User: The target is a PemK-like, MazF-like toxin from a type II toxin-antitoxin system of Alkalibacterium, and the binder is a nanobody.

Target: MHGSKMMNKTISPNDVVGLYVSYLDGTGGKRRPVLILKTYKEELSFFRLTSQYESKSSKIRKQYYPIKHWKEAGLKKPSWIDVGSVLKVNRTHLDSVTKIGALDTDDIDGLAQFIKKIDYHK

Starting nanobody: QVQLVESGGGLVQAGGSLRLSCAASRSVTIIILVGWYRQAPGKQRELVADIEINGNIDYADSVKGRFTIARDNAKNTAYLQMNSLKPEDTAVYYCNALQFSGIITELWGQGTQVTVSS

This is the structural model for those sequences.
């Protein structure tokens, strides 16, 4: 229905935010934590976060950065950043966008080194 | 500090081609996403194409099949090959990049004019 819009002060690169989308049948919704990479008008570009590391194939897990300081970033459980692709969403298609926290500099540096070492061709 | 240096714009006849380049002024930590936006007079800036460090590419529908984006990660340079140009492609083209350097930082180029005459 309506995307939720955080007023001017809220979404910046490095923010960890929750994206919420109601199910089409109205029975609830899905909330997904993401790392904001950039914003442009109503478009958010991001990496997904997940706590579901163990259930993924070994190939998929190679693209998951383990967040070192996930508590300080505002996350409730050990979490990974899926760097497999930059995802985009128009925030007008979301019910809400809620700031959870931000990665600290150790994790931003760790993420950068992790991305640099990934062999995206395999 | 780090700047994006753009080149390749100009005046071209409809049906012609241009190749834009965007280079980081220094070898820096990492550029995870680089691409072009464009802005025609009286219009809002729109994404044209971008390419991730992993090779994933996104094109605007209006340029698919005509424009090709590529990057050379060793040189921190991106290229936009623009073929079959139309007058509606006339705009200022801005390079945009996401850099990791202790924080995620967005960089913009100064823009280069592309004019397509009929």
């Amino acid at each position: 229905m309506h995307g939720s819009k955080m007023m001017n002060k809220t979404i910046s690169p490095n923010d960890v935010v929750g994206l919420y989308v109601s199910y089409l049948d109205g029975t609830g919704g899905k909330r997904r934590p993401v790392l904001i990479l950039k914003t442009y008008k109503e478009e958010l570009s991001f990496f997904r976060l997940t706590s579901q590391y163990e259930s993924k194939s070994s190939k998929i897990r190679k693209q998951y950065y383990p967040i070192k300081h996930w508590k300080e970033a505002g996350l409730k459980k050990p979490s990974w950043i899926d760097v497999g692709s930059v995802l985009k969403v128009n925030r007008t298609h979301l019910d809400s966008v809620t700031k959870i926290g931000a990665l600290d500099t150790d994790d931003i540096d760790g993420l950068a080194q992790f991305i640099k070492k990934i062999d995206y061709h395999k | 500090q780090v700047q994006l240096v753009e080149s390749g714009g100009g005046l071209v006849q409809a049906g012609g081609s241009l190749r834009l380049s965007c280079a980081a002024s220094r070898s820096v930590t990492i550029i995870i996403l680089v691409g072009w936006y464009r802005q025609a007079p009286g219009k809002q800036r729109e994404l044209v194409a971008d390419i991730e460090i992993n090779g994933n590419i996104d094109y605007a529908d209006s340029v698919k099949g005509r424009f090709t984006i590529a990057r050379d990660n060793a040189k921190n340079t991106a290229y936009l090959q623009m073929n079959s140009l139309k007058p509606e492609d006339t705009a200022v083209y801005y390079c945009n990049a996401l850099q990791f350097s202790g924080i995620i930082t967005e960089l913009w180029g100064q823009g280069t004019q592309v004019t397509v005459s009929s």

Where do they meet?

Reply: The site spans a target helix carrying Ile108, Leu111, Ala112 and Ile115, and strands carrying Leu37, Lys38, Phe47, Val86 and Lys88. Numbering is sequential along each chain, not an antibody scheme. All structures and binding outcomes here come from computation, not experiment. Each step is compared with the reference, the best design so far.

User: What does the replacement T29Q do in CDR1, where Thr29 has no lasting target contact?

Reply: Predicted binding is about the same. Gln29 finds no steady partner either, which probably explains why.

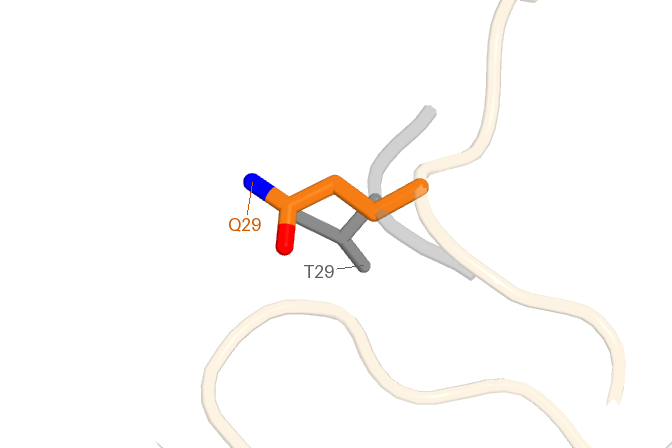
T29Q, with the old side chain gray and the new orange; target residues, otherwise blue, are too distant to appear. The close-ups each come from a single predicted structure, whose polar contacts are dashed; the text follows the consensus of the predictions, so the two can differ.

User: In CDR2, Ile53 rests against target Tyr120. What about I53L?

Reply: The variant is expected to bind similarly. Leucine keeps that contact, so either hydrophobic shape seems to serve.

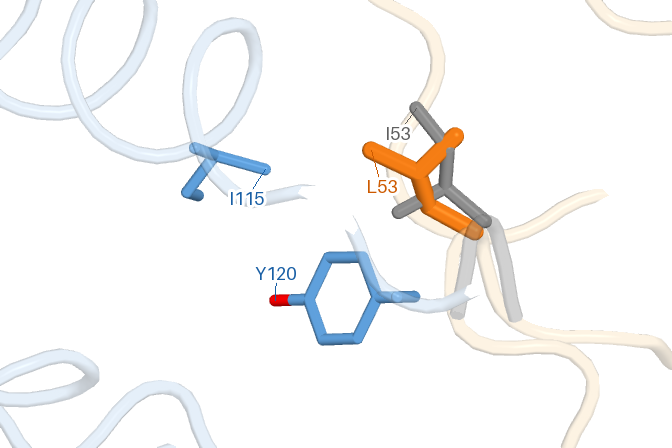
I53L beside target Ile115 and Tyr120.

User: And E52Y/L98E? Glu52 touches target Ser85 and Val86, hydrogen-bonding to the latter's backbone, while Leu98 in CDR3 lies against target Leu37 and Lys38.

Reply: This design is predicted to bind far worse. It has no reliable modelled placement, so there are no new contacts to interpret, and neither replacement can be blamed alone.

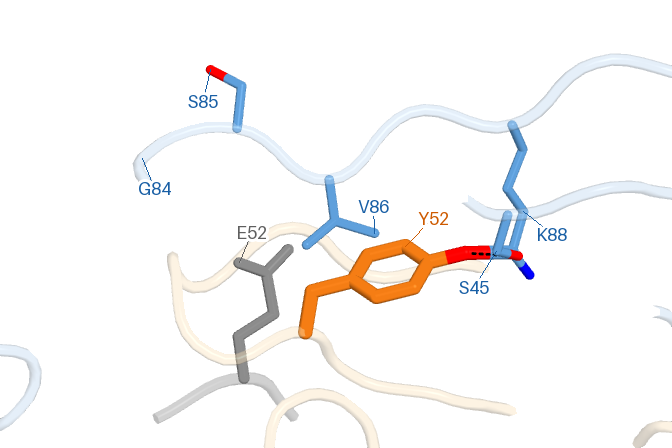
E52Y among target Ser45, Gly84, Ser85, Val86 and Lys88.

User: Gly102 in CDR3 grazes target Thr105, Ile108 and Asp109. How does G102S fare?

Reply: Expected binding hardly moves. Serine only brushes target Ile108 and Asp109, apparently adding little.

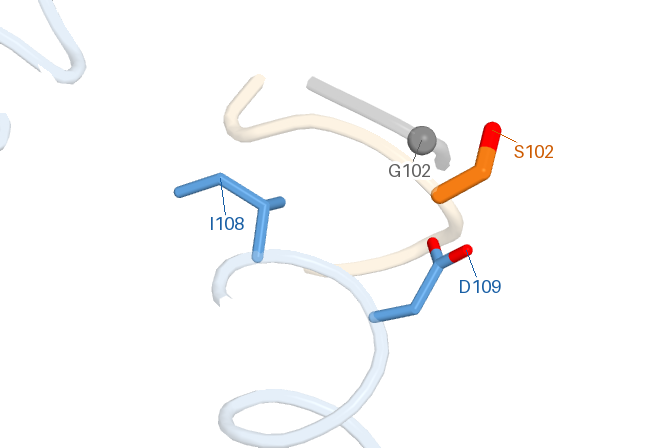
G102S near target Ile108 and Asp109.

User: What about L98R alone, where leucine meets target Leu37 and Lys38?

Reply: A far weaker binder is expected, and its position on the target is uncertain. Plausibly, arginine sacrifices hydrophobic packing while bringing positive charge toward the lysine.

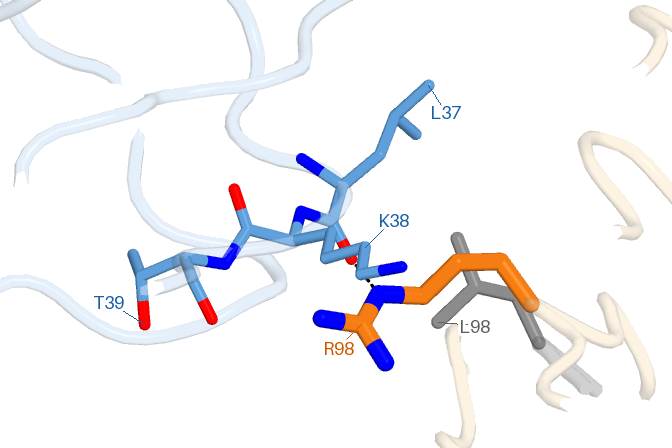
L98R with target Leu37, Lys38 and Thr39.

User: Ile103 in CDR3 makes glancing contact with target Asn14 and Ile108. What happens with I103G?

Reply: It is predicted to bind better and replaces the starting design as the reference. Glycine skims the same residues, while binder Ile30 gains contact with target Ala112. Shedding an underused side chain may let the loop settle.

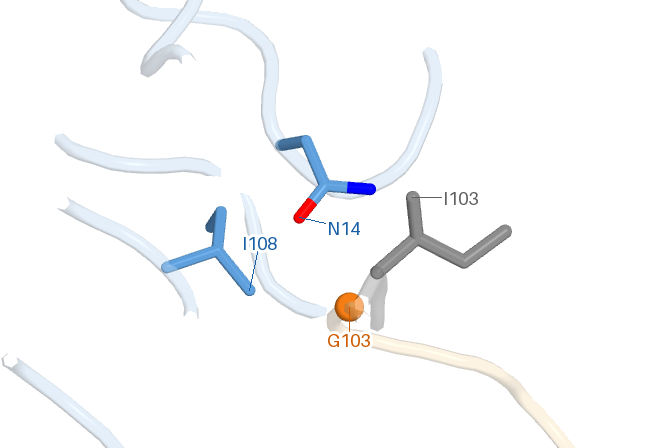
I103G beside target Asn14 and Ile108.

User: Asn96 in CDR3 hydrogen-bonds to target Lys38. What does N96V do?

Reply: The design is predicted to bind worse. Valine scarcely reaches the lysine and cannot supply that bond, a likely cost despite added framework contacts.

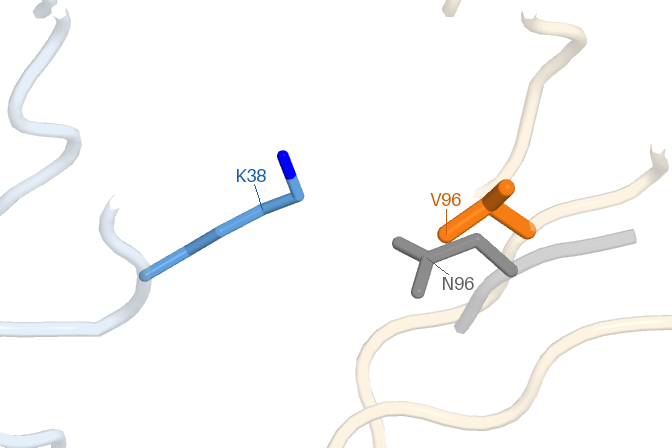
N96V next to target Lys38.

User: How about I30Y/G102L? Ile30 in CDR1 sits against target Ala112 and Lys116, and Gly102 grazes target Ile108.

Reply: Together they give an expected weaker binder. Tyr30 keeps target Lys116 but loses Ala112, and Leu102 adds no firm contact. The lost helix packing may matter, though this step cannot separate the replacements.

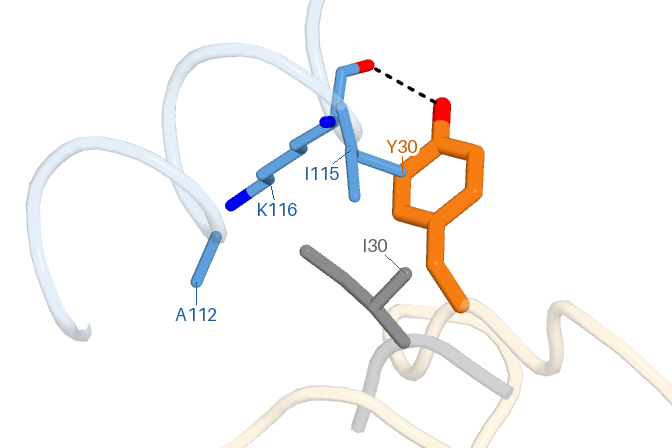
I30Y with target Ala112, Ile115 and Lys116.

User: Returning to Asn96 and its hydrogen bond to target Lys38, what about N96Y?

Reply: Predicted binding is level with the reference. Tyrosine lies against the lysine, perhaps making up for the lost bond with packing that valine could not offer.

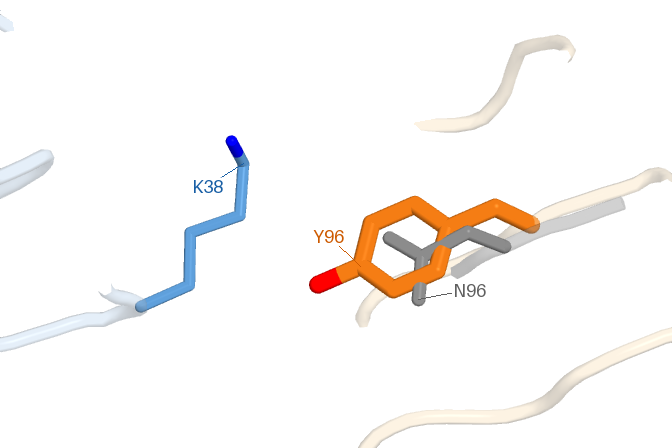
N96Y beside target Lys38.

User: Glu106 in CDR3 only just reaches that lysine. What comes of E106L?

Reply: No real change is predicted, so Glu106 stays. Leucine packs against target Lys38, but binder Asn96 loses its hydrogen bond there, and the effects may cancel.

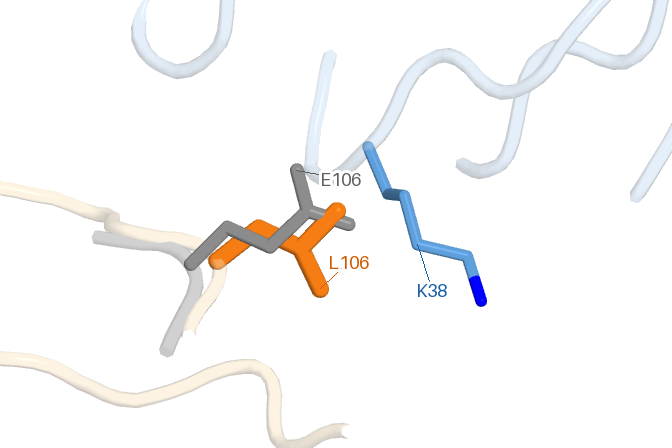
E106L near target Lys38.

User: Phe100 in CDR3 covers target Leu111, Ala112 and Ile115. And F100L?

Reply: This is expected to be a stronger binder, making I103G/F100L the reference. Leucine retains target Leu111 and Ala112 but gives up Ile115. The contacts alone don't explain the gain; a smaller side chain might fit the helix more comfortably.

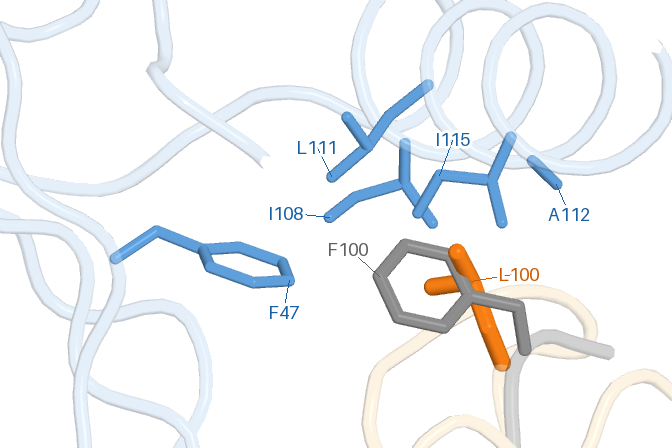
F100L among target Phe47, Ile108, Leu111, Ala112 and Ile115.

User: What does E52F do, given Glu52's contact with target Ser85 and its bond to the Val86 backbone?

Reply: It is predicted to bind about as well, leaving the reference unchanged. The ring contacts target Phe47, Val83, Ser85 and Val86, so broader packing probably offsets the missing hydrogen bond.

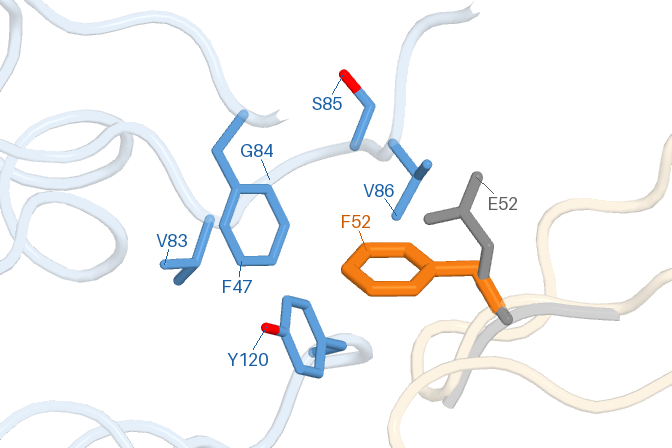
E52F with target Phe47, Val83, Ser85 and Val86.

User: Ile32 in CDR1 leans on target Phe47. What follows from I32A?

Reply: Expected binding is much the same, and Ile32 stays. Alanine only brushes target Phe47 and Val86, while framework contacts shift around target Tyr40 and Lys41. Bulk here seems dispensable.

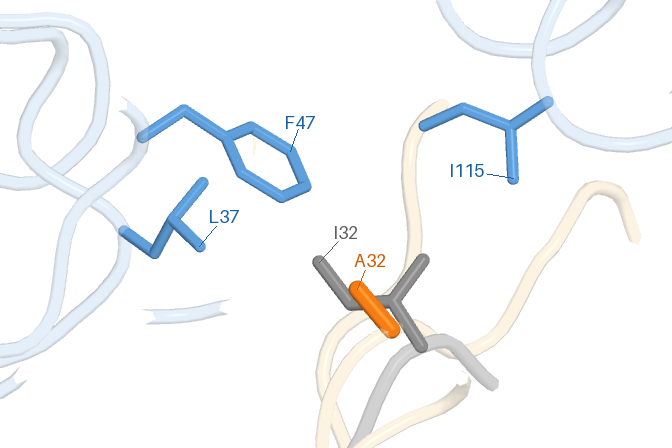
I32A near target Leu37, Phe47 and Ile115.

User: Asp50 in CDR2 forms a salt bridge with target Lys88. How does D50E compare?

Reply: It is predicted to bind better, and D50E joins the reference. Glutamate bridges to both target Lys38 and Lys88, probably because its extra methylene extends the charge's reach. Elsewhere, binder Leu33 gains target Val86, while binder Leu98 loses target Lys38.

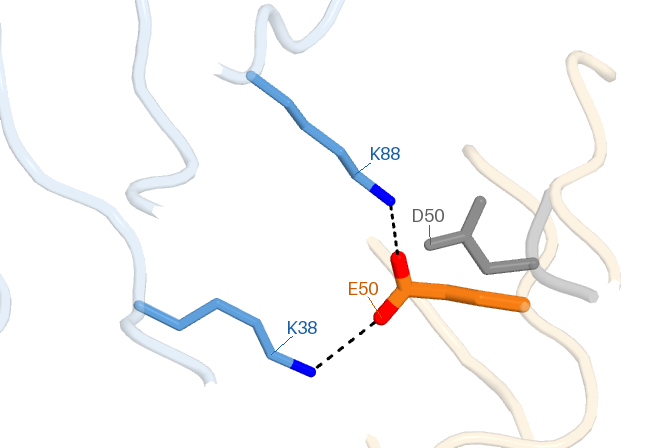
D50E with target Lys38 and Lys88.

User: What about L33E/L100F? Leu33 in CDR1 contacts target Lys38 and Val86, and Leu100 contacts target Leu111 and Ala112.

Reply: The pair is expected to make a far weaker binder. Glu33 forms a salt bridge with target Lys38 and Phe100 adds target Leu37 and Ile115, but binder Glu52 and Asn54 lose their hydrogen bonds to the target backbone. Another acid may disturb CDR2, although the restored phenylalanine, less favored earlier, could share responsibility.

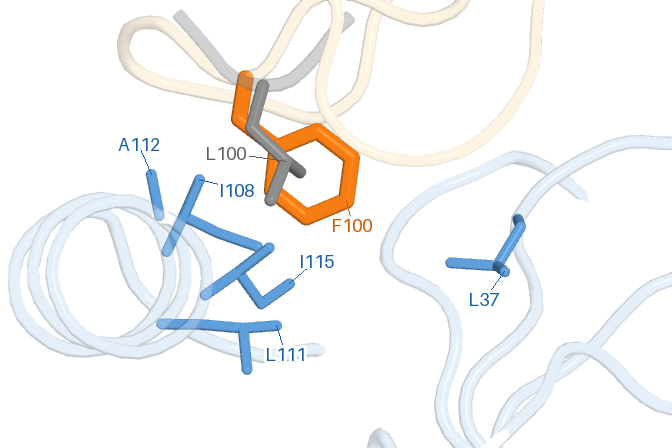
L100F among target Leu37, Ile108, Leu111, Ala112 and Ile115.

User: Leu98 now rests on target Leu37, and Gly103 skims target Ile108. What does L98I/G103A give?

Reply: A stronger binder is expected, and both replacements enter the reference. Ile98 contacts target Leu37 and Lys38, while Ala103 still only skims target Ile108. The backbone of binder Gly102 gains a hydrogen bond to target Asp109, though binder Glu106 loses a salt bridge to target Lys38. CDR3 may be better seated, but neither replacement can take sole credit.

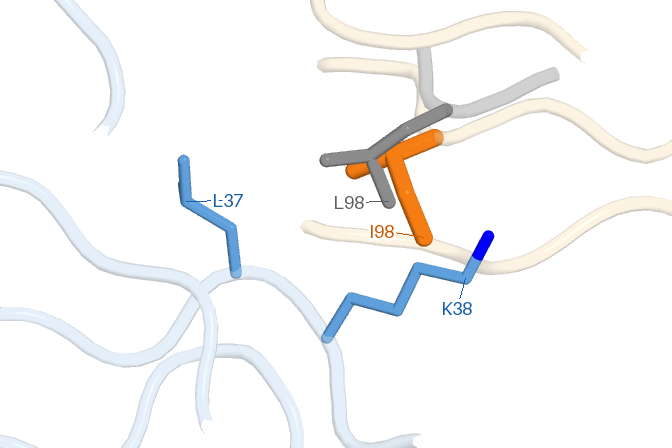
L98I beside target Leu37 and Lys38.

User: And L100Y, where leucine touches target Leu111 and Ala112?

Reply: That variant is predicted to bind worse. Tyrosine contacts target Ile108 and Ala112, leaving Leu111, and the bond from binder Gly102 to target Asp109 disappears. As with phenylalanine, the ring may be too bulky to sit well here.

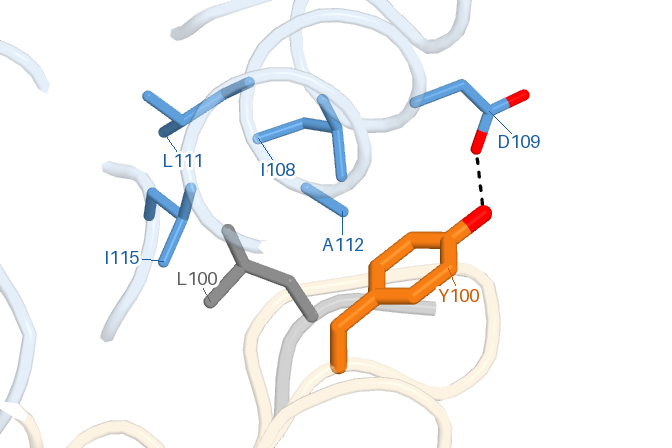
L100Y with target Ile108, Asp109, Leu111, Ala112 and Ile115.

User: Which design is best overall?

Reply: The one carrying D50E/L98I/F100L/I103A, which is predicted to bind far better than the start and has a confidently modelled interface.

Its sequence: QVQLVESGGGLVQAGGSLRLSCAASRSVTIIILVGWYRQAPGKQRELVAEIEINGNIDYADSVKGRFTIARDNAKNTAYLQMNSLKPEDTAVYYCNAIQLSGAITELWGQGTQVTVSS

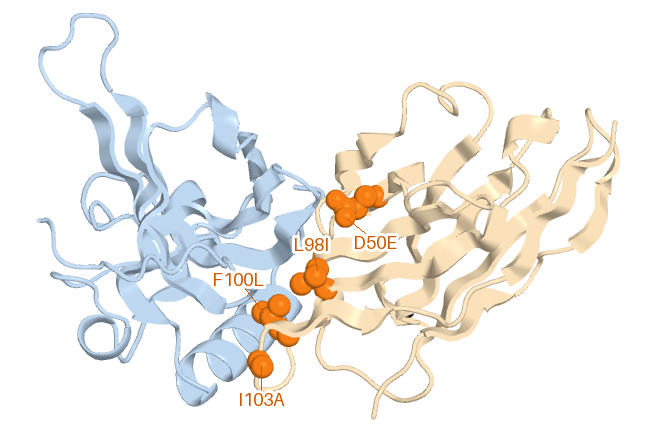
The final complex, with the target pale blue, the binder pale orange and side chains that differ from the start as orange spheres.

User: What does this target want from a binder?

Reply: The predictions favor well-placed acids facing its lysines. Binder Glu50 reaches both target Lys38 and Lys88, supported by binder Asp58 at Lys88 and by hydrogen bonds from binder Tyr37 and Asn96 to Lys38. Binder Glu52 and Asn54 hold the nearby target backbone.

Around these, they favor aliphatic packing: binder Ile30 and Leu100 on the helix, Leu33 and Ile98 on the strands, and Ile104 spanning both, with a small residue at binder position 103. Binder positions 29, 32, 53 and 106 tolerate the replacements tried, and at 52 and 96 aromatic packing can apparently stand in for a hydrogen bond.

In the binder, the predictions argue against arginine at 98, valine at 96 and aromatic rings at 100. Glutamate at 33 or 98, tyrosine at 30 or 52, and leucine at 102 are also suspect, though each appears only alongside another replacement.